Engineer: The target is a DUF2853 domain-containing protein from Gammaproteobacteria: MSQLDQKIELYTKSLVEKCGVTPDADLLKAVTKAMGPSIYNADAEIVAAGEKDEVTTLKENFIKGKLGVTNQAQVDAAFDAAVEKMGSSNPRKYRAVLSYLIVVDLGKQSLFV

The starting antibody Fv, numbered sequentially along each chain, is: VH: QVQLQQSGPGLVKPSQTLSLTCTVAGGSISSGYAQWSWIRQPAGKGLEWIGRIYGDGSTKYNPSLKSRVTISVDTSKNQFSLRLSSVTAEDTAVYYCARDSMGKTENIPGFDVWGKGTTVTVSS VL: AIRMTQSPSSLSASVGDRVTITCQASQDIILLLNWYQQKPGKAPKLLIYVASTLATGVPSRFSGSGFGTDFTFTISSLQPEDIATYYCQQNFYTPKTFGQGTKLEIK

Backbone model:
Amino acid sequence: MSQLDQKIELYTKSLVEKCGVTPDADLLKAVTKAMGPSIYNADAEIVAAGEKDEVTTLKENFIKGKLGVTNQAQVDAAFDAAVEKMGSSNPRKYRAVLSYLIVVDLGKQSLFV
Amino acid sequence: QVQLQQSGPGLVKPSQTLSLTCTVAGGSISSGYAQWSWIRQPAGKGLEWIGRIYGDGSTKYNPSLKSRVTISVDTSKNQFSLRLSSVTAEDTAVYYCARDSMGKTENIPGFDVWGKGTTVTVSS
Amino acid sequence: AIRMTQSPSSLSASVGDRVTITCQASQDIILLLNWYQQKPGKAPKLLIYVASTLATGVPSRFSGSGFGTDFTFTISSLQPEDIATYYCQQNFYTPKTFGQGTKLEIK
């Protein structure tokens, strides 16, 4: 089993158990690959949703840059909705899971699959 | 709540294109969590997934049919459609459209809503 | 494509019997397995999703379990209205695939 396959299993369990979402494996793999090698670093694979600089970077680089969603209210709402679905007290907010939820919320699956 | 209404002809001649349409009532086809699928069942046989489309137009098809299948979405009409080209008698089946909600909190993951089915006969 | 194998292909049981159907996936699908009931001339009806969760309105005599590749569907006390064909379906990988079905009859 590849390292990617192991991460996909981890992120699938998080989506099902924490978010109540059953992921599309192809979409989850594509989004996970788009996160790059950071997913193989325990600290880098987790998003500190309370960290202003980290949140701003995700909104600017991923939501605006990669997903092409530039309306600030829409960006903020999609981020907030994804964090809420993961559970605000969840200490393991995986970057790939958060990104997956944002892609689905904004209807941007065609960029990945 | 959400209902799927199928339309299209039940008789198709060999080598022609089968064309079916599914209209979503009581919900939006643009929901980011939903996959809109076509599934078929030959008489007395099992279920075969044909393919799916997201509301943004992203498709995946069963490799066994991939060269002959097109699924499309028309968000202004809240509809998605199946085209299956070059049909033979082996394509005779009941065709269903179905929703996979993918687990949004108010919806059940899996094929939780189905059309009533369209019996399609391929005959000369 | 992930092959889904159901056992048995058919079975006959009496009202009140416990009925068990198994489903095996050709590779790990974690817990993303669904069970459907289909009566003649009707579309399938989702009974169980995520291996063990009952869909809304499904009687409690139905249950499911399993993880990974091996899954089980159970009717704790068979009722006359449970005559149907039952399908498992993996809902994780593309193409989505169904088991070949289990035809359940009352003897």

Analyst: Every structure and binding outcome here is computed, not measured.

Engineer: VH Gly103 grazes target Gly20, Val21 and Thr22. VL Phe92 rests against target Ile8, Thr12 and Ala25, sharing a backbone hydrogen bond with Ala25. Is binding preserved, improved or reduced following VH G103T + VL F92M?

Analyst: Greatly reduced, by prediction, so the starting design remains the parent. No reliable complex emerges, leaving no contacts to show which mutation is responsible.

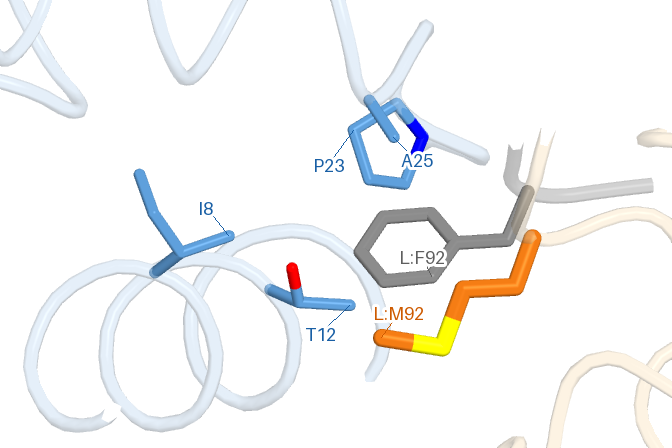
VL F92M near target Ile8, Thr12, Pro23 and Ala25, with the old side chain gray, the new orange and the target blue. Only one of the repeated predictions is pictured each time, with dashes for its possible hydrogen bonds; the text follows the consensus of the predictions, so the two can differ.

Engineer: VH Asp56 hydrogen-bonds to target Ser110. VH Met102 pairs backbones with target Thr22 and touches Pro23 and Asp24. How would VH D56S + M102F fare against the parent?

Analyst: Likely far worse, and the parent stays. The model cannot place this mutant with confidence. Serine may be too short or phenylalanine too bulky, but the effects are inseparable.

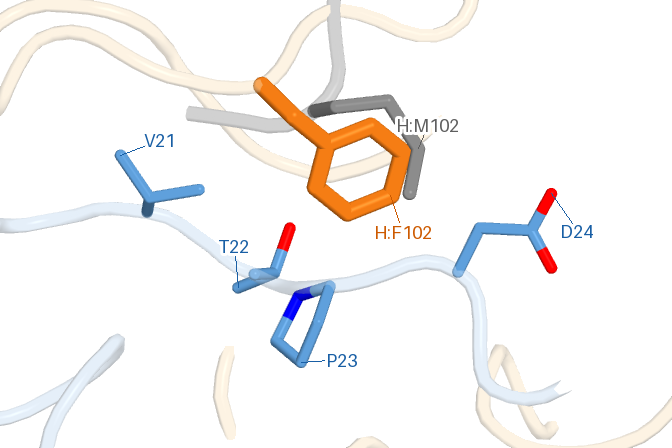
VH M102F, laid onto the parent's pose, near target Val21, Thr22, Pro23 and Asp24.

Engineer: VH Tyr33, in CDR-H1, lies against target Lys85 and Val104. What does Y33W do to binding strength?

Analyst: Predicted strength increases greatly, making this mutant the parent. Tryptophan keeps both contacts and adds target Val21, Leu101 and Asp105. Its larger ring probably covers this mostly nonpolar patch more fully.

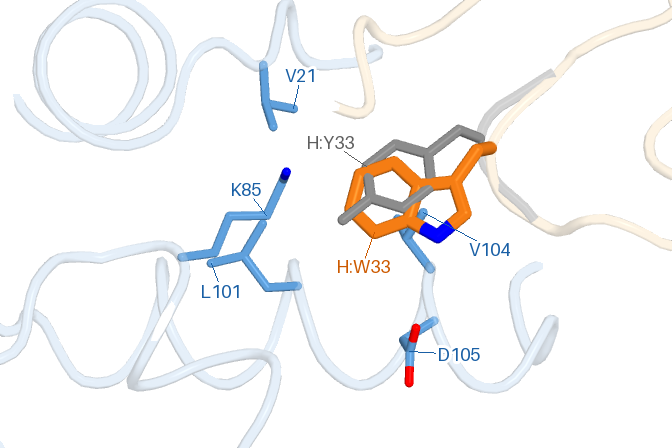
VH Y33W among target Val21, Lys85, Leu101, Val104 and Asp105.

Engineer: VH Asp56 now hydrogen-bonds to target Ser110 and the Gln109 backbone, while VL Leu31 brushes target Val16. Does VH D56I + VL L31F preserve, improve or reduce binding?

Analyst: It reduces predicted binding and is dropped. Phe31 meets target Lys13 and Val16. Ile56 touches Gln109 and Ser110, but its side chain cannot hydrogen-bond. Losing those bonds may outweigh the added packing, though either mutation could contribute.

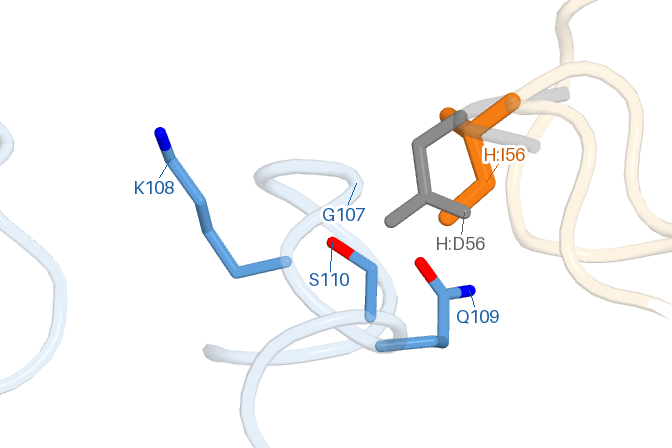
VH D56I beside target Gly107, Lys108, Gln109 and Ser110.

Engineer: In CDR-H2, VH Tyr54 hydrogen-bonds to target Asp24 and leans on Gln109, while VH Gly55 has no lasting contact. How would Y54F + G55A fare?

Analyst: Likely worse than the parent, which stays. Phe54 still meets Gln109 but lacks the hydroxyl for Asp24, and VH Arg52 loses its salt bridge to that aspartate. Asp24 probably needs polar partners, although Ala55, still out of contact, might also disturb the loop.

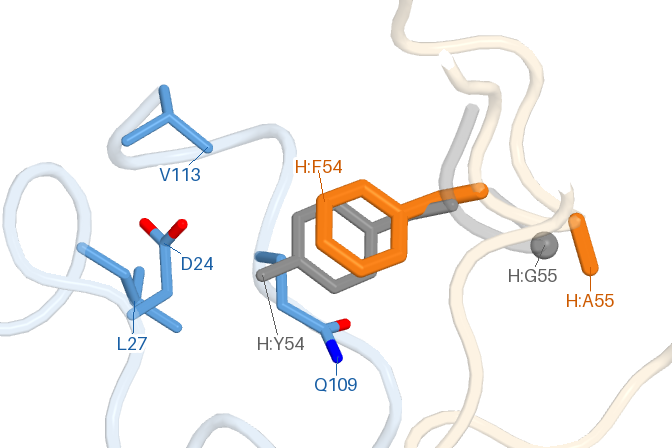
VH Y54F + G55A with target Asp24, Leu27, Gln109 and Val113.

Engineer: VH Trp33 covers the patch around target Val104, and VL Phe92 contacts target Thr12 and Ala25. What is the impact of VH W33Y + VL F92Y?

Analyst: Predicted strength decreases sharply, so neither is kept. Tyr33 retains only Val104, and Tyr92 only Thr12, losing the backbone bond to Ala25. Undoing the tryptophan plausibly explains much of this, leaving Tyr92's share unclear.

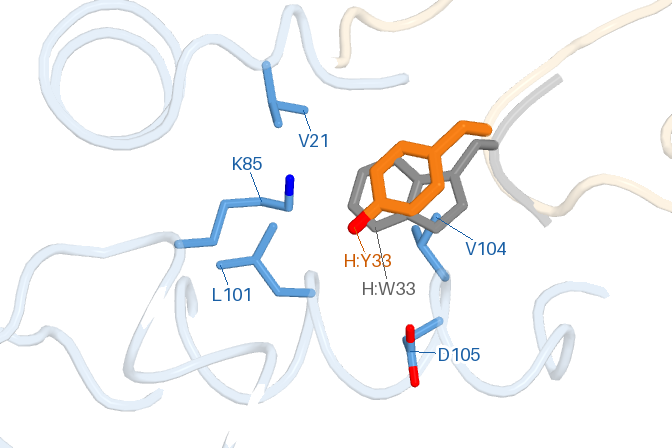
VH W33Y among target Val21, Lys85, Leu101, Val104 and Asp105.

Engineer: With VL Phe92 seated on target Thr12 and Ala25, is binding preserved, improved or reduced by F92M alone?

Analyst: Reduced, in the prediction, and phenylalanine stays. Methionine only skims those residues, the backbone bond to Ala25 disappears, and VL Leu32 leaves target Pro23. The flat, rigid ring probably holds CDR-L3 in place better than a flexible chain.

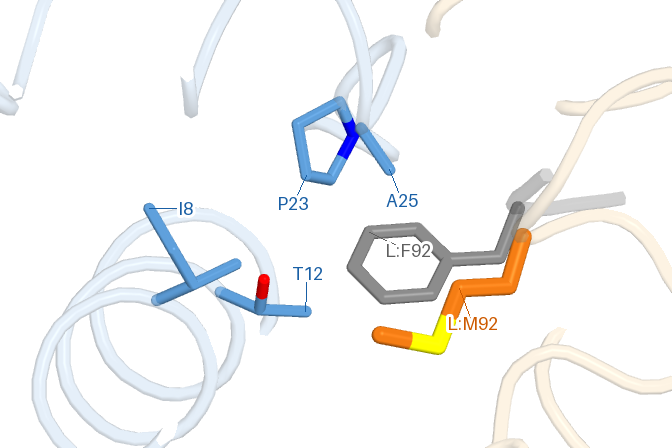
VL F92M beside target Ile8, Thr12, Pro23 and Ala25.

Engineer: VH Asp56 bonds to target Gln109 and Ser110, and VL Ile30 lies along target Glu9, Thr12 and Lys13. How would VH D56Q + VL I30N fare?

Analyst: Likely far worse, leaving the parent unchanged. Gln56 hydrogen-bonds to target Gln109 and the Gly107 backbone but abandons Ser110. Polar Asn30 hardly reaches the helix that isoleucine covered. Either loss could matter.

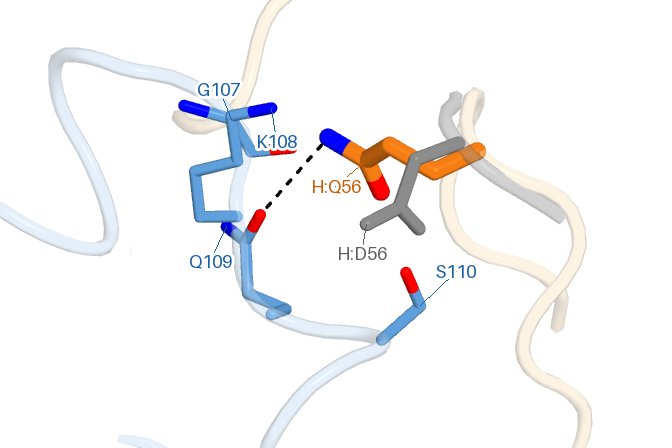
VH D56Q beside target Gly107, Lys108, Gln109 and Ser110.

Engineer: VH Thr105, in CDR-H3, makes glancing contact with target Lys85. How does T105E affect binding strength?

Analyst: Predicted strength is essentially unaffected, and the parent stays. Glutamate remains just as peripheral and forms no salt bridge, so a nearby opposite charge seems insufficient.

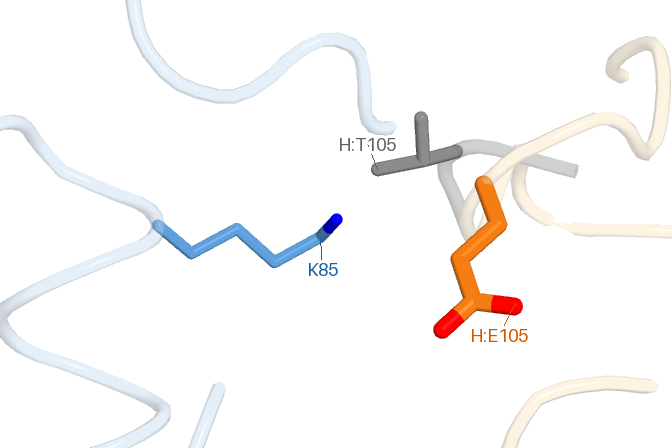
VH T105E near target Lys85.

Engineer: VH Asp100 has no persistent target contact, and VH Lys104 grazes target Lys85. Is binding preserved, improved or reduced following D100R + K104M?

Analyst: Improved, by prediction, and this becomes the parent. Arg100 forms a salt bridge with target Asp24, which loses its bonds to VH Arg52 and Tyr54. Met104 settles against Lys85 and pairs backbones with target Gly20. Both mutations may relieve like-charge repulsion, so neither earns sole credit.

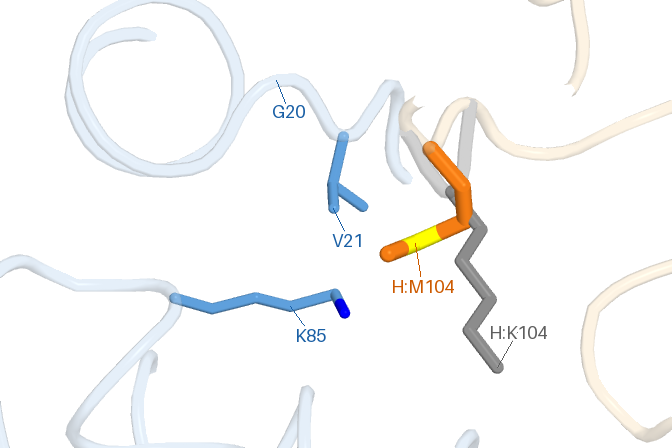
VH K104M with target Gly20, Val21 and Lys85.

Engineer: VL Val50, in CDR-L2, sits against target Val16. How would V50S fare?

Analyst: Likely worse, so valine stays. Serine scarcely reaches target Val16 and Thr22, and VL Ile30 loses target Lys13. A small polar group probably cannot replace the hydrophobic contact between two valines.

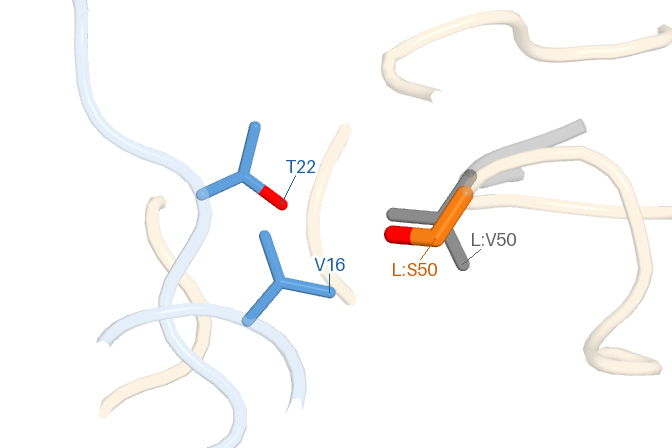
VL V50S near target Val16 and Thr22.

Engineer: VH Arg52 now only brushes target Val113, and VL Leu31 rests on target Val16. What is the impact of VH R52Y + VL L31F?

Analyst: Predicted strength decreases greatly, and both are discarded. Tyr52 stays marginal, Phe31 shifts to target Thr12 and Lys13, and VH Gln35 loses its hydrogen bond to target Asp24. Removing positive charge near Asp24 may hurt. L31F appears in two poorer mutants, but never alone.

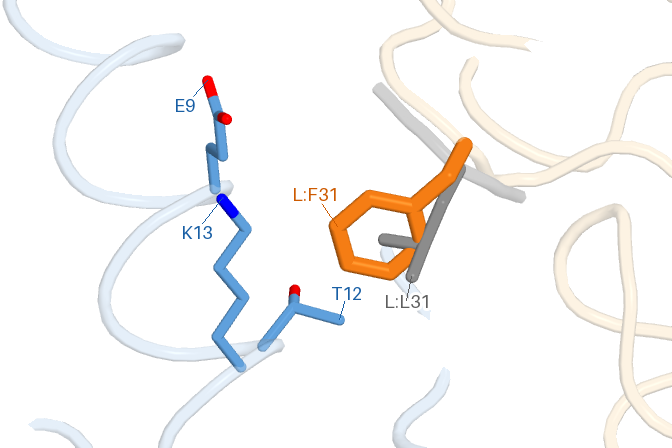
VL L31F near target Glu9, Thr12 and Lys13, with the parent laid onto the mutant's pose.

Engineer: VL Asn91, in CDR-L3, lightly touches target Thr22 and Pro23. Does N91D preserve, improve or reduce binding?

Analyst: It improves predicted binding and is carried forward. Asp91 touches just as lightly, so its own contacts don't explain the gain. VH Arg52 and Tyr54 regain target Asp24, while VH Arg100 gives up that salt bridge and hydrogen-bonds to target Thr22 and Pro23. The new charge may help reposition the arginines.

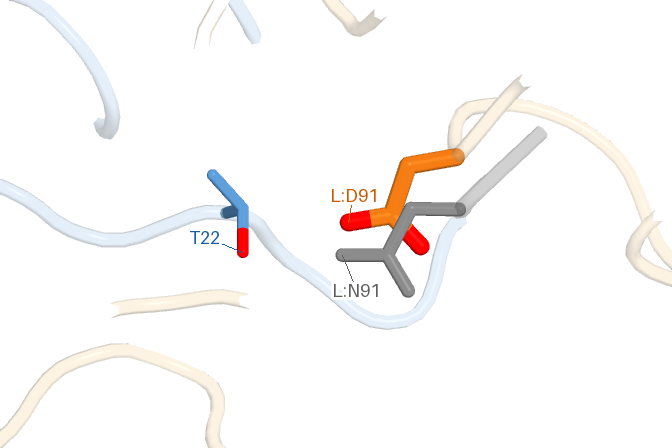
VL N91D near target Thr22.

Engineer: VH Gly110, in CDR-H3, just reaches target Thr22. How would G110Y fare?

Analyst: Likely far worse, and the parent stays. No dependable binding pose emerges, so contacts offer no explanation. The loop may need glycine's small size or backbone freedom.

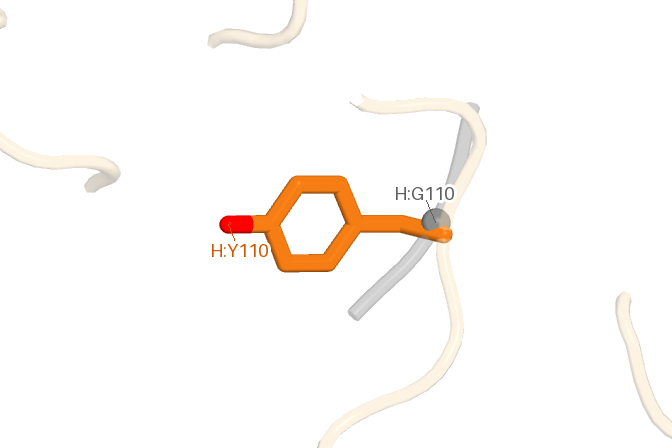
VH G110Y laid onto the parent's pose, with no target residue close enough to draw.

Engineer: Which design is best overall?

Analyst: The one with VH Y33W + D100R + K104M and VL N91D, predicted to bind far better than the start: VH: QVQLQQSGPGLVKPSQTLSLTCTVAGGSISSGWAQWSWIRQPAGKGLEWIGRIYGDGSTKYNPSLKSRVTISVDTSKNQFSLRLSSVTAEDTAVYYCARRSMGMTENIPGFDVWGKGTTVTVSS VL: AIRMTQSPSSLSASVGDRVTITCQASQDIILLLNWYQQKPGKAPKLLIYVASTLATGVPSRFSGSGFGTDFTFTISSLQPEDIATYYCQQDFYTPKTFGQGTKLEIK

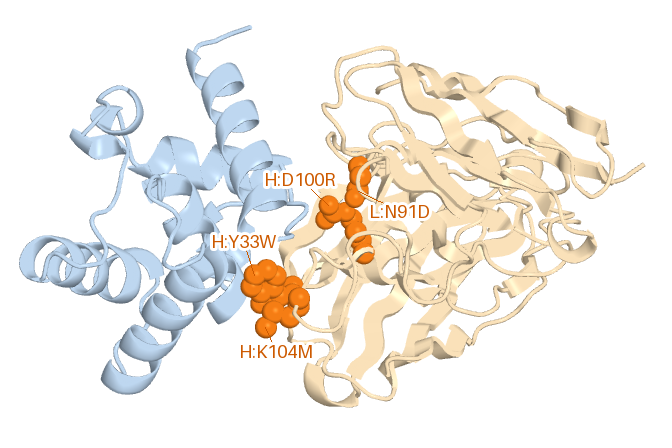
The final complex, target pale blue and binder pale orange, with side chains that differ from the start as orange spheres.

Engineer: What does this target want from a binder?

Analyst: The predictions most clearly favor tryptophan at VH 33, covering target Val21, Lys85, Leu101 and Val104. Target Asp24 suits donors and positive charge, supplied by VH Gln35, Arg52 and Tyr54. VH Asp56 hydrogen-bonds to target Gln109 and Ser110, while VH Arg100 and Met102 engage the backbone around target Thr22. VH Arg100 and Met104 are favored as a pair, and VL Asp91 seems to help indirectly.

The target's first helix and nearby Ala25 suit the nonpolar VL Ile30, Val50 and Phe92. The predictions discourage serine at VL 50, methionine at VL 92 and tyrosine at VH 110. Replacing VH Asp56, stripping polar partners from target Asp24 or making VL 30 polar also looks unfavorable, though that evidence comes only from paired mutations.